# Fitting an antibody to the helices of a PII protein

A surface that mixes oily side chains with positive charges poses a double problem. A binder has to cover the hydrophobic parts closely, yet any charge it buries along the way needs a partner to replace the lost water. The site considered here, on the nitrogen regulatory protein PII from cyanobacteria, is such a surface: mostly helical, with leucines and other nonpolar residues lying among lysines.

The target sequence is: MLQPVKKVEIIVSYLEVPAVLKILKKNSIRGYTVINNVSGSGEHGYSGDDLITNSYIMIICTDLEMAEKLSNAMQPLLKKLGGIFIITDAQWIAH

The starting binder is an antibody Fv: VH: EVHLLESGGNLVQPGGSLRLSCAASGFTFSDYLMSWVRQAPGKGLEWVSGVDDSGAATDYADAVKGRFTITRDNSKNTLYLQMNSLRAEDTAIYYCAKLDYINHHFPMVSWGQGTLVTVSS VL: DIQMTQSPSSLSASVGDRVTITCQASQDDFAQRAWYQQKPGKAPELRIYDDDILYTGVPSRFSGSGSGTDFTFTISSLQPEDIATYYCQQLLSLRSTFGPGTKVDIK

All structures and binding effects below are computed estimates that experiments would have to confirm. Heavy and light chain residues carry the prefixes H: and L:, target residues carry none, and numbering runs sequentially along each chain rather than by an antibody scheme. Each variant is compared with the template, the best design so far. Changes come in pairs, so neither member can be judged alone.

Variant 1. L:F30Q replaces a CDR-L1 ring that lies against Ala19, Lys22 and Ile23, while L:S93D replaces a CDR-L3 serine that grazes Leu15. The pair is predicted to weaken binding. L:Gln30 keeps Ala19 and Ile23 and hydrogen bonds to Lys26, but leaves Lys22. L:Asp93 settles against Leu81, where a carboxylate probably pays for shedding water and gets little back.

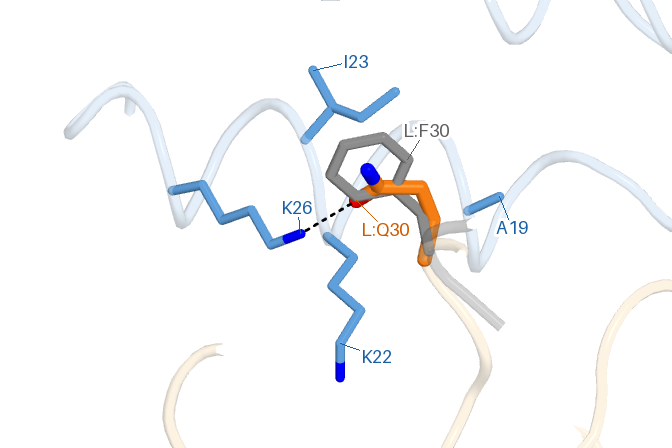
L:F30Q beside Ala19, Lys22, Ile23 and Lys26, with the old side chain in gray, the new one in orange and target residues in blue. Only one of the repeated predictions is pictured each time, with dashes for its possible hydrogen bonds; the text counts only contacts that most of the models share.

Variant 2. H:L33K changes the CDR-H1 leucine resting on Tyr14 and Leu15, and L:D29K reverses a charge at the edge of Lys80. Relative to the template, the modelled association is far weaker. No reliable pose emerges, so the new contacts are unknown. Plausibly, one lysine brings charge into a hydrophobic contact while the other is repelled by the target's own lysines.

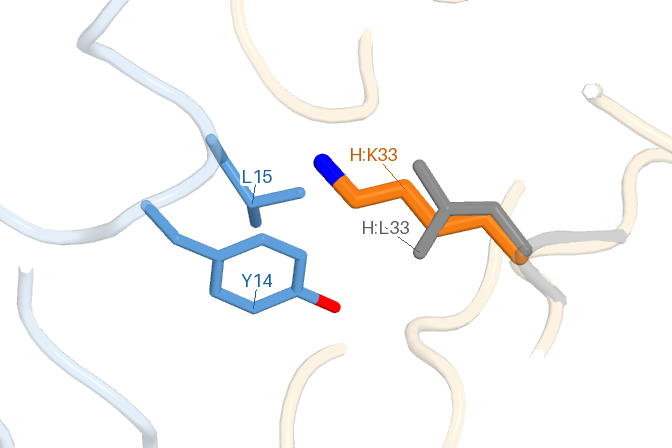
H:L33K near Tyr14 and Leu15, with the variant overlaid on the template's pose.

Variant 3. L:Q32N shortens a CDR-L1 glutamine lying on Pro18, and L:Y55H alters a CDR-L2 residue with no lasting target contact. Following these changes, the target is expected to be bound about as well as before, and the template stays. L:Asn32 still covers Pro18 and hydrogen bonds to its backbone. H:His105 also reaches Pro18 and L:Asp52 pairs with Lys25, but H:His104 loses Val17, so gains and losses may cancel.

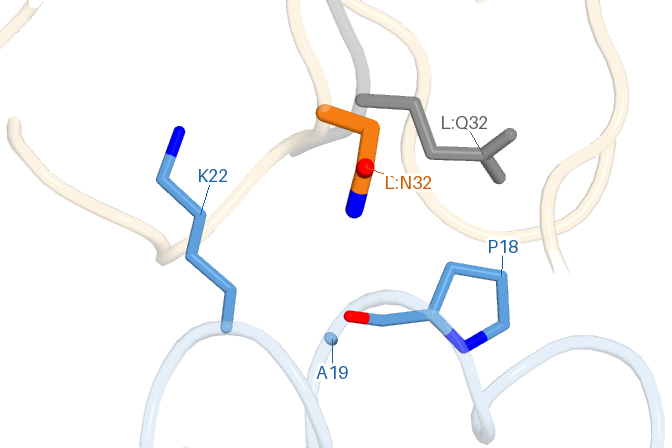
L:Q32N with Pro18, Ala19 and Lys22.

Variant 4. H:N103D and H:H104Y are neighbors in CDR-H3, where the asparagine has no steady contact and the histidine sits on Val17, Leu21 and Val34. For binding, the pair is predicted to be beneficial, and it enters the template. H:Tyr104 covers the same residues, while H:Asp103 stays clear of the target. A larger, less polar ring may suit this aliphatic patch better, though the aspartate could contribute indirectly.

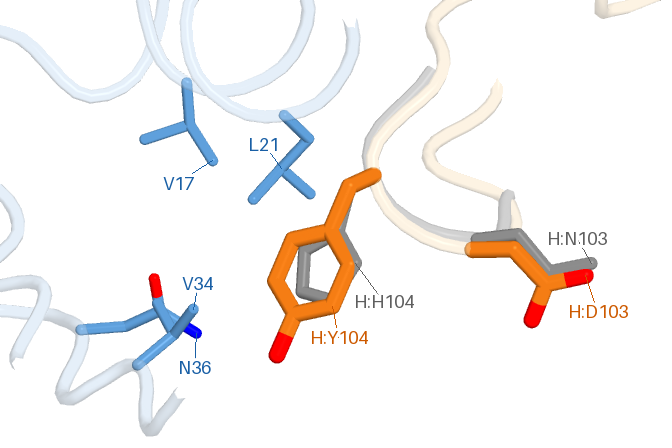
H:H104Y and H:N103D with Val17, Leu21, Val34 and Asn36.

Variant 5. H:S54F enlarges a CDR-H2 serine that brushes Leu51, and L:L92S shrinks the CDR-L3 leucine nestled against Lys80 and Leu81. The expected effect is that binding gets weaker. H:Phe54 packs on Leu51 and L:Ser93 gains a hydrogen bond to Glu16, but L:Ser92 loses hold of the target. The L:Asp29 salt bridge to Lys80 and the L:Phe30 contact with Lys26 also go, suggesting that the leucine helps seat the light chain.

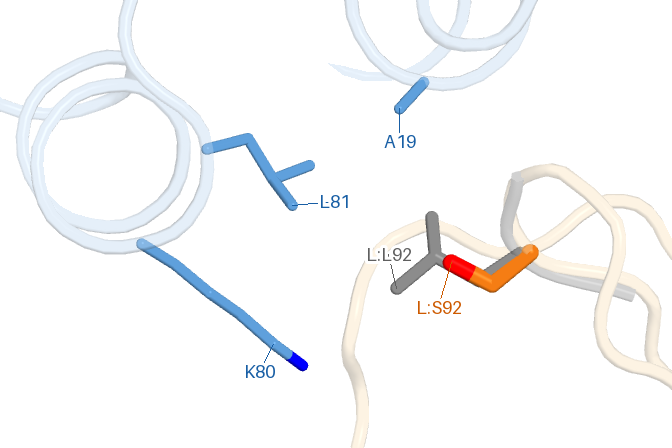
L:L92S with Ala19, Lys80 and Leu81.

Variant 6. H:A56I builds on a CDR-H2 alanine just within reach of Leu51 and Ile52, while L:Q32R replaces the glutamine on Pro18. Together they weaken predicted binding. H:Ile56 meets Leu51, and L:Arg32 hydrogen bonds to the Pro18 backbone but lies against Lys22. L:Phe30 moves from Lys22 and Lys26 toward Pro76 and Leu77, and L:Asp29 loses Lys80. A positive charge beside Lys22 may be the cost, since neutral asparagine was tolerated here.

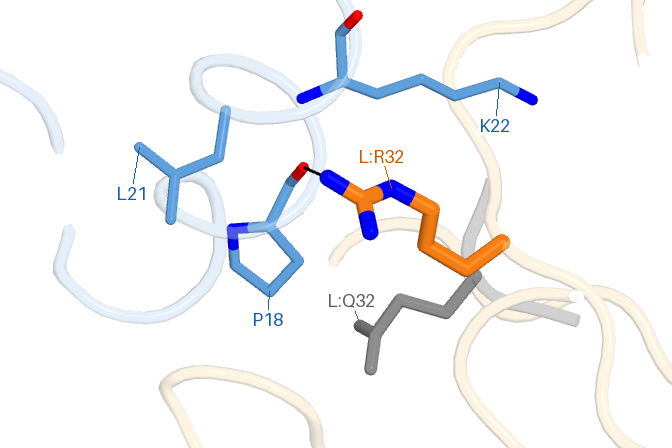
L:Q32R with Pro18, Leu21 and Lys22.

Variant 7. H:D53E lengthens a CDR-H2 aspartate that hydrogen bonds to Tyr14, and L:L94F replaces the CDR-L3 leucine on Leu15. Compared with the template, the computed association is weaker. Both new side chains keep those partners, but H:Leu33 no longer covers Tyr14. The extra bulk may disturb the close fit around Tyr14 and Leu15.

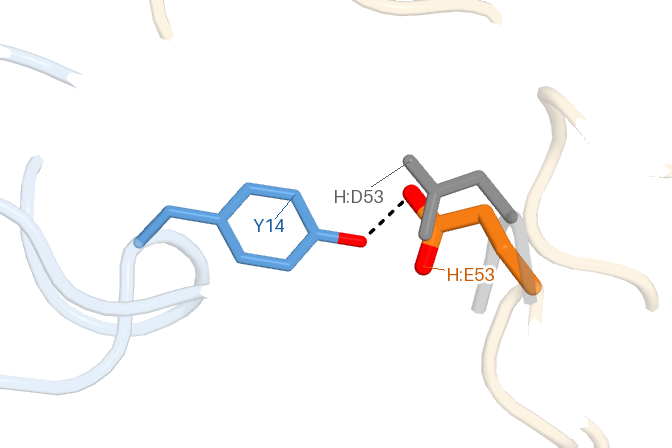
H:D53E beside Tyr14.

Variant 8. H:D53G removes the side chain that hydrogen bonds to Tyr14, and H:H105N changes a CDR-H3 histidine with no consistent contact. With these changes, the target is expected to be bound better, and both are carried forward. H:Gly53 only skims Tyr14, and H:Asn105 stays off the target. The contacts do not explain the gain, though glycine might relax the loop or spare the cost of partly burying an acid.

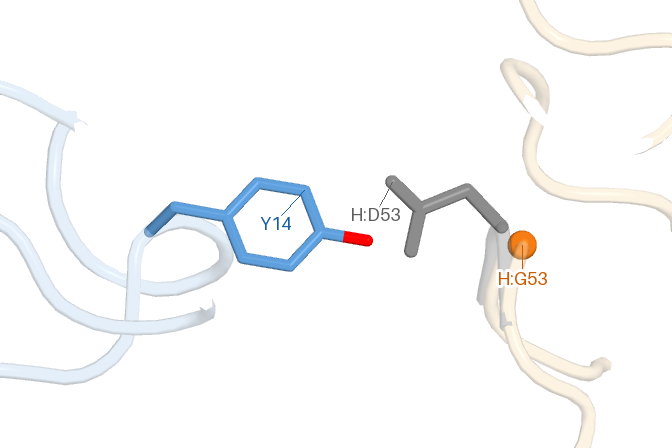
H:D53G beside Tyr14.

Variant 9. H:D52W puts a large ring in place of a CDR-H2 aspartate at the fringe of Tyr14, while L:L92I swaps the leucine on Lys80 and Leu81 for its isomer. The pair is predicted to be strongly detrimental. H:Trp52 spreads over Tyr14, Leu15, Leu51 and Ile52 and hydrogen bonds to the Leu51 backbone, and H:Tyr101 reaches Tyr14. However, H:Leu33 loses Tyr14, and L:Ile92, like serine before it, makes no steady contact. New contacts apparently cannot compensate for displacing these established ones.

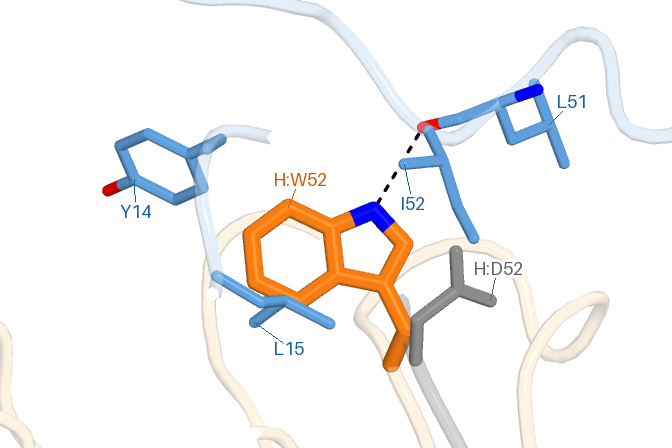
H:D52W with Tyr14, Leu15, Leu51 and Ile52.

Variant 10. H:S54N changes the serine that brushes Leu51, and L:R95K exchanges basic residues at a CDR-L3 position that does not engage the target. Predicted binding gets neither stronger nor weaker, so the template stands. H:Asn54 just reaches Thr53, and L:Lys95 remains out of contact. Mild substitutions at the rim probably have little to gain or lose.

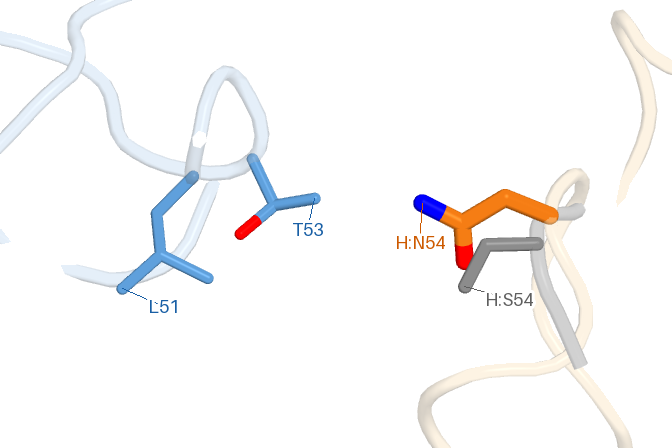
H:S54N with Leu51 and Thr53.

Variant 11. L:A31G trims a CDR-L1 alanine whose backbone hydrogen bonds to Lys22, and L:D50S removes a CDR-L2 acid on the margin of that lysine. These changes weaken binding in the prediction. L:Gly31 preserves the backbone bond, while L:Ser50 has no stable contact. Less negative charge near Lys22, or a looser CDR-L1, could be responsible.

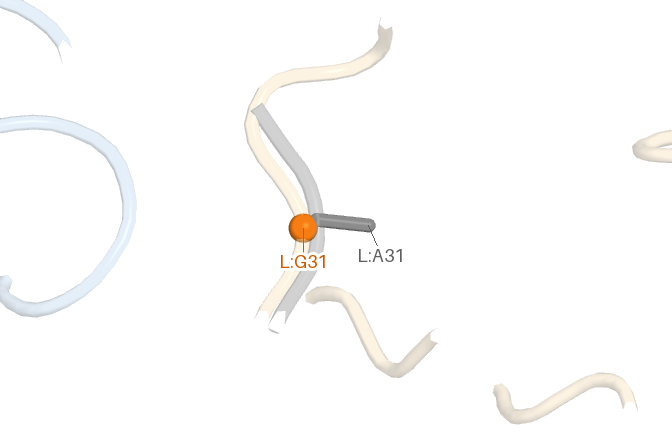
L:A31G, with no target residue close enough to be drawn.

Variant 12. H:Y104L replaces the ring on Val17, Leu21 and Val34, and L:S93I enlarges the serine that lightly touches Leu15 and Leu81. The modelled association falls below that of the template. H:Leu104 keeps the same partners, and H:Tyr101 gains a hydrogen bond to Asn36. L:Ile93 presses on Leu15, Glu16 and Leu81, while L:Leu92 loses Leu81. The isoleucine may crowd its neighbor, or leucine may fill the patch less well than tyrosine.

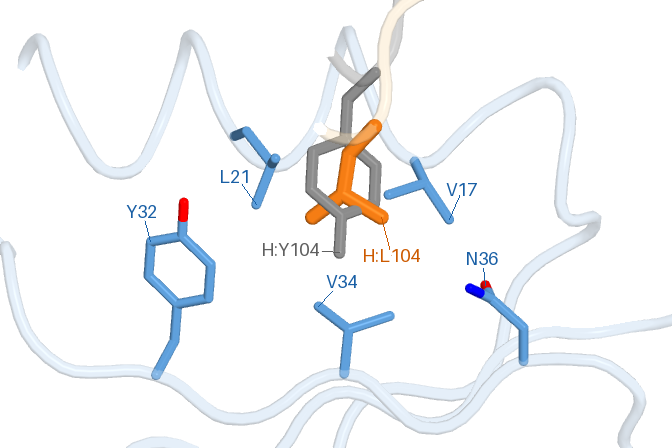
H:Y104L with Val17, Leu21, Tyr32, Val34 and Asn36.

Variant 13. L:A31E changes the alanine whose backbone bonds to Lys22, and L:R33P removes an arginine whose positive charge lies near the same lysine. After these changes, the target is expected to be bound less well. L:Glu31 retains the backbone bond without adding a salt bridge, and L:Pro33 hardly reaches Lys22. L:Gln32 gains a bond to the Pro18 backbone, but L:Phe30 slips off Lys22 and Lys26. Proline may reshape the loop enough to outweigh any relief from repulsion.

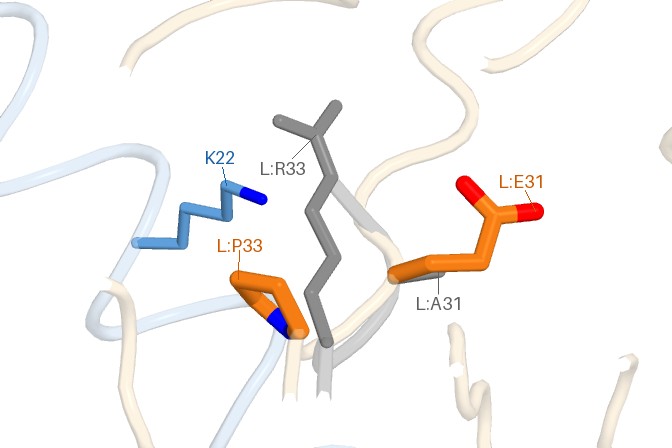
L:A31E and L:R33P beside Lys22.

Variant 14. H:G53F adds a ring where glycine skims Tyr14, while L:F30D removes the ring lying on Ala19, Lys22, Ile23 and Lys26. For predicted binding the pair is roughly neutral, and it is not kept. H:Phe53 packs against Tyr14, though H:Phe106 loses Leu15. L:Asp30 stays on Ala19 and Ile23 and forms a salt bridge with Lys26. That charge pair may repay the lost packing in a way glutamine's hydrogen bond could not, although the accompanying changes differ.

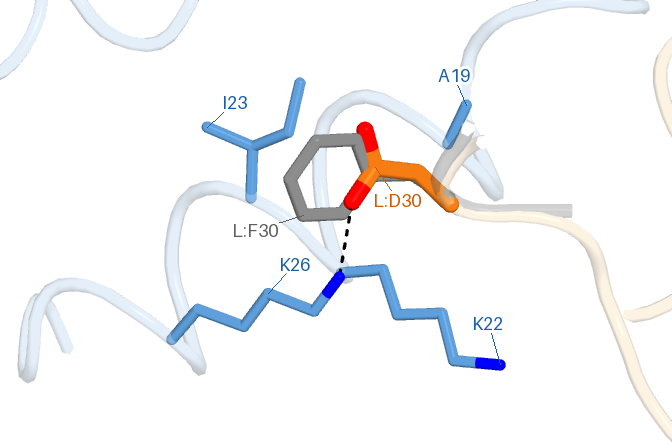
L:F30D with Ala19, Lys22, Ile23 and Lys26.

Variant 15. H:Y104N puts a small amide in place of the ring on Val17, Leu21 and Val34, and L:S93G strips the serine near Leu15 and Leu81. The predicted result is weaker binding. H:Asn104 holds only Leu21, and L:Gly93 retains just a glancing contact with Leu15. Uncovering the valines may cost something, but so may a more flexible CDR-L3.

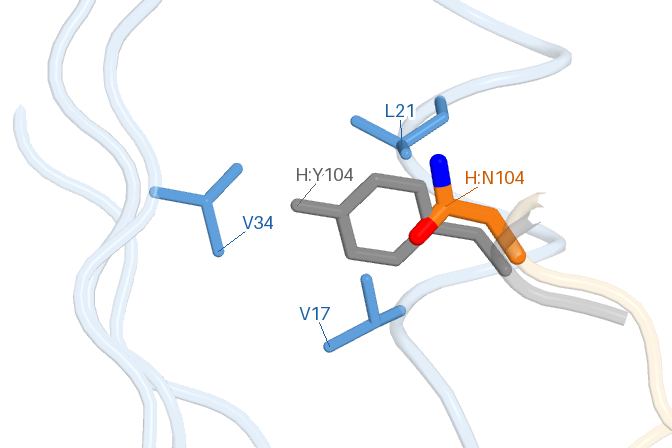
H:Y104N with Val17, Leu21 and Val34.

Variant 16. H:P107L in CDR-H3 and L:L91K in CDR-L3 both alter residues with no steady target contact. The pair improves predicted binding and joins the template. Neither new side chain engages the target, but contacts shift elsewhere. H:Asp52 hydrogen bonds to Tyr14, L:Asp28 moves its salt bridge from Lys26 to Lys80, and L:Phe30 leaves Ala19 and Lys22. The benefit is presumably indirect, arising from how the loops are positioned.

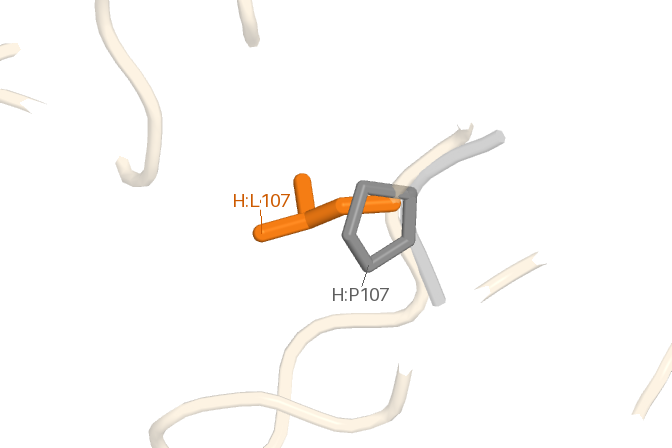
H:P107L, with no target residue near enough to be shown.

Variant 17. H:Y104N again replaces the tyrosine on Val17, Leu21 and Val34, now with L:D29E, which lengthens an aspartate holding Lys26 by a salt bridge and a backbone hydrogen bond. Relative to the template, the computed association is essentially unaltered, and neither change is adopted. H:Asn104 again touches only Leu21, and L:Glu29 keeps only the backbone bond. The contacts do not explain why these losses are tolerated. The tyrosine may matter less in this template, or the glycine may have caused the drop in variant 15.

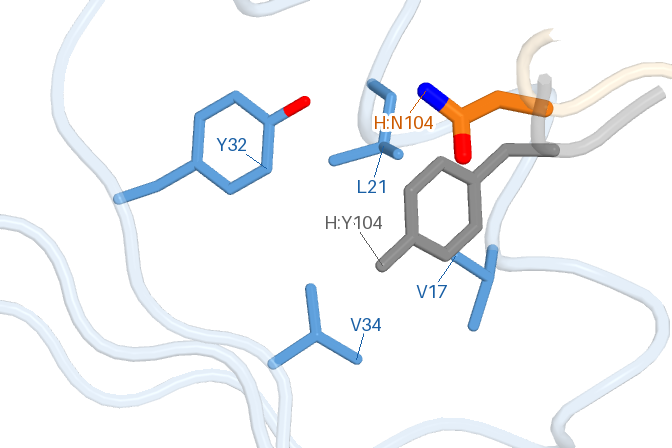
H:Y104N with Val17, Leu21, Tyr32 and Val34.

Variant 18. L:D29S removes the acid paired with Lys26, and L:D52N neutralizes a CDR-L2 aspartate on the outskirts of Lys25. The target is expected to be bound about as well as by the template, which is retained. L:Ser29 hydrogen bonds to Lys26, while L:Asn52 makes no lasting contact. These peripheral charges seem dispensable, perhaps because other acids remain nearby.

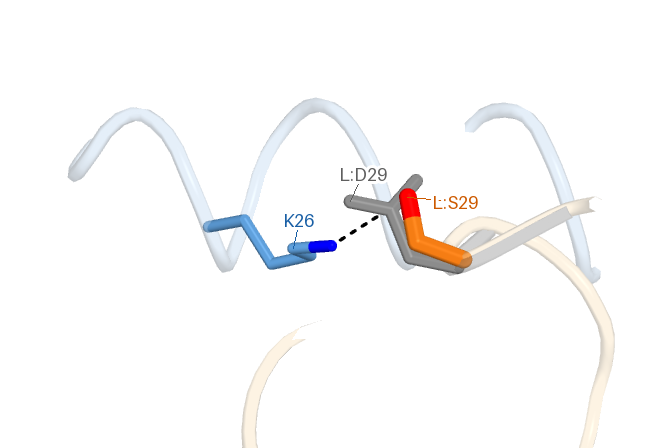
L:D29S beside Lys26.

The best design overall is variant 16: VH: EVHLLESGGNLVQPGGSLRLSCAASGFTFSDYLMSWVRQAPGKGLEWVSGVDGSGAATDYADAVKGRFTITRDNSKNTLYLQMNSLRAEDTAIYYCAKLDYIDYNFLMVSWGQGTLVTVSS VL: DIQMTQSPSSLSASVGDRVTITCQASQDDFAQRAWYQQKPGKAPELRIYDDDILYTGVPSRFSGSGSGTDFTFTISSLQPEDIATYYCQQKLSLRSTFGPGTKVDIK

It carries H:D53G, H:N103D, H:H104Y, H:H105N, H:P107L and L:L91K. Its predicted binding is far better than that of the starting design, although confidence in the modelled interface is only moderate.

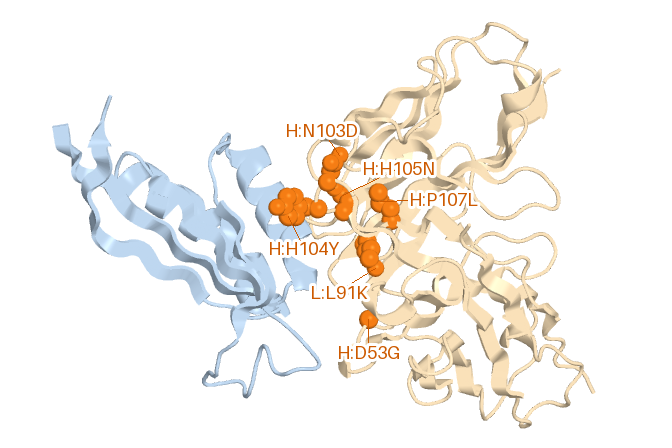
The whole final complex, with the target in pale blue, the binder in pale orange and side chains that differ from the start as orange spheres.

For this target, the predictions favor hydrophobic cover over the nonpolar patches. H:Leu33, H:Phe106 and L:Leu94 gather around Leu15, with the first two also covering Tyr14, and L:Leu92 lies on Lys80 and Leu81. Tyrosine is the best-supported choice at H:104, over Val17, Leu21 and Val34, though asparagine is tolerated in one setting. L:Phe30 rests on Ile23, Pro76 and Leu77, but an acid that reaches Lys26 may serve there too.

Around those patches, the predictions favor acidic and polar partners: L:Asp51 for Lys22, L:Asp50 for Lys25, L:Asp29 for Lys26, L:Asp28 for Lys80, H:Asp52 for Tyr14 and a neutral amide at L:32 for Pro18. Not every acid is essential, and changes outside the contact surface can help.

With the caution that every change had a partner, the predictions argue against positive charge at H:33, L:29 or L:32, against tryptophan at H:52, and against replacing L:Ala31, L:Leu92 or L:Ser93. Above all, they disfavor added bulk that wins new contacts by pushing the existing leucines off the target.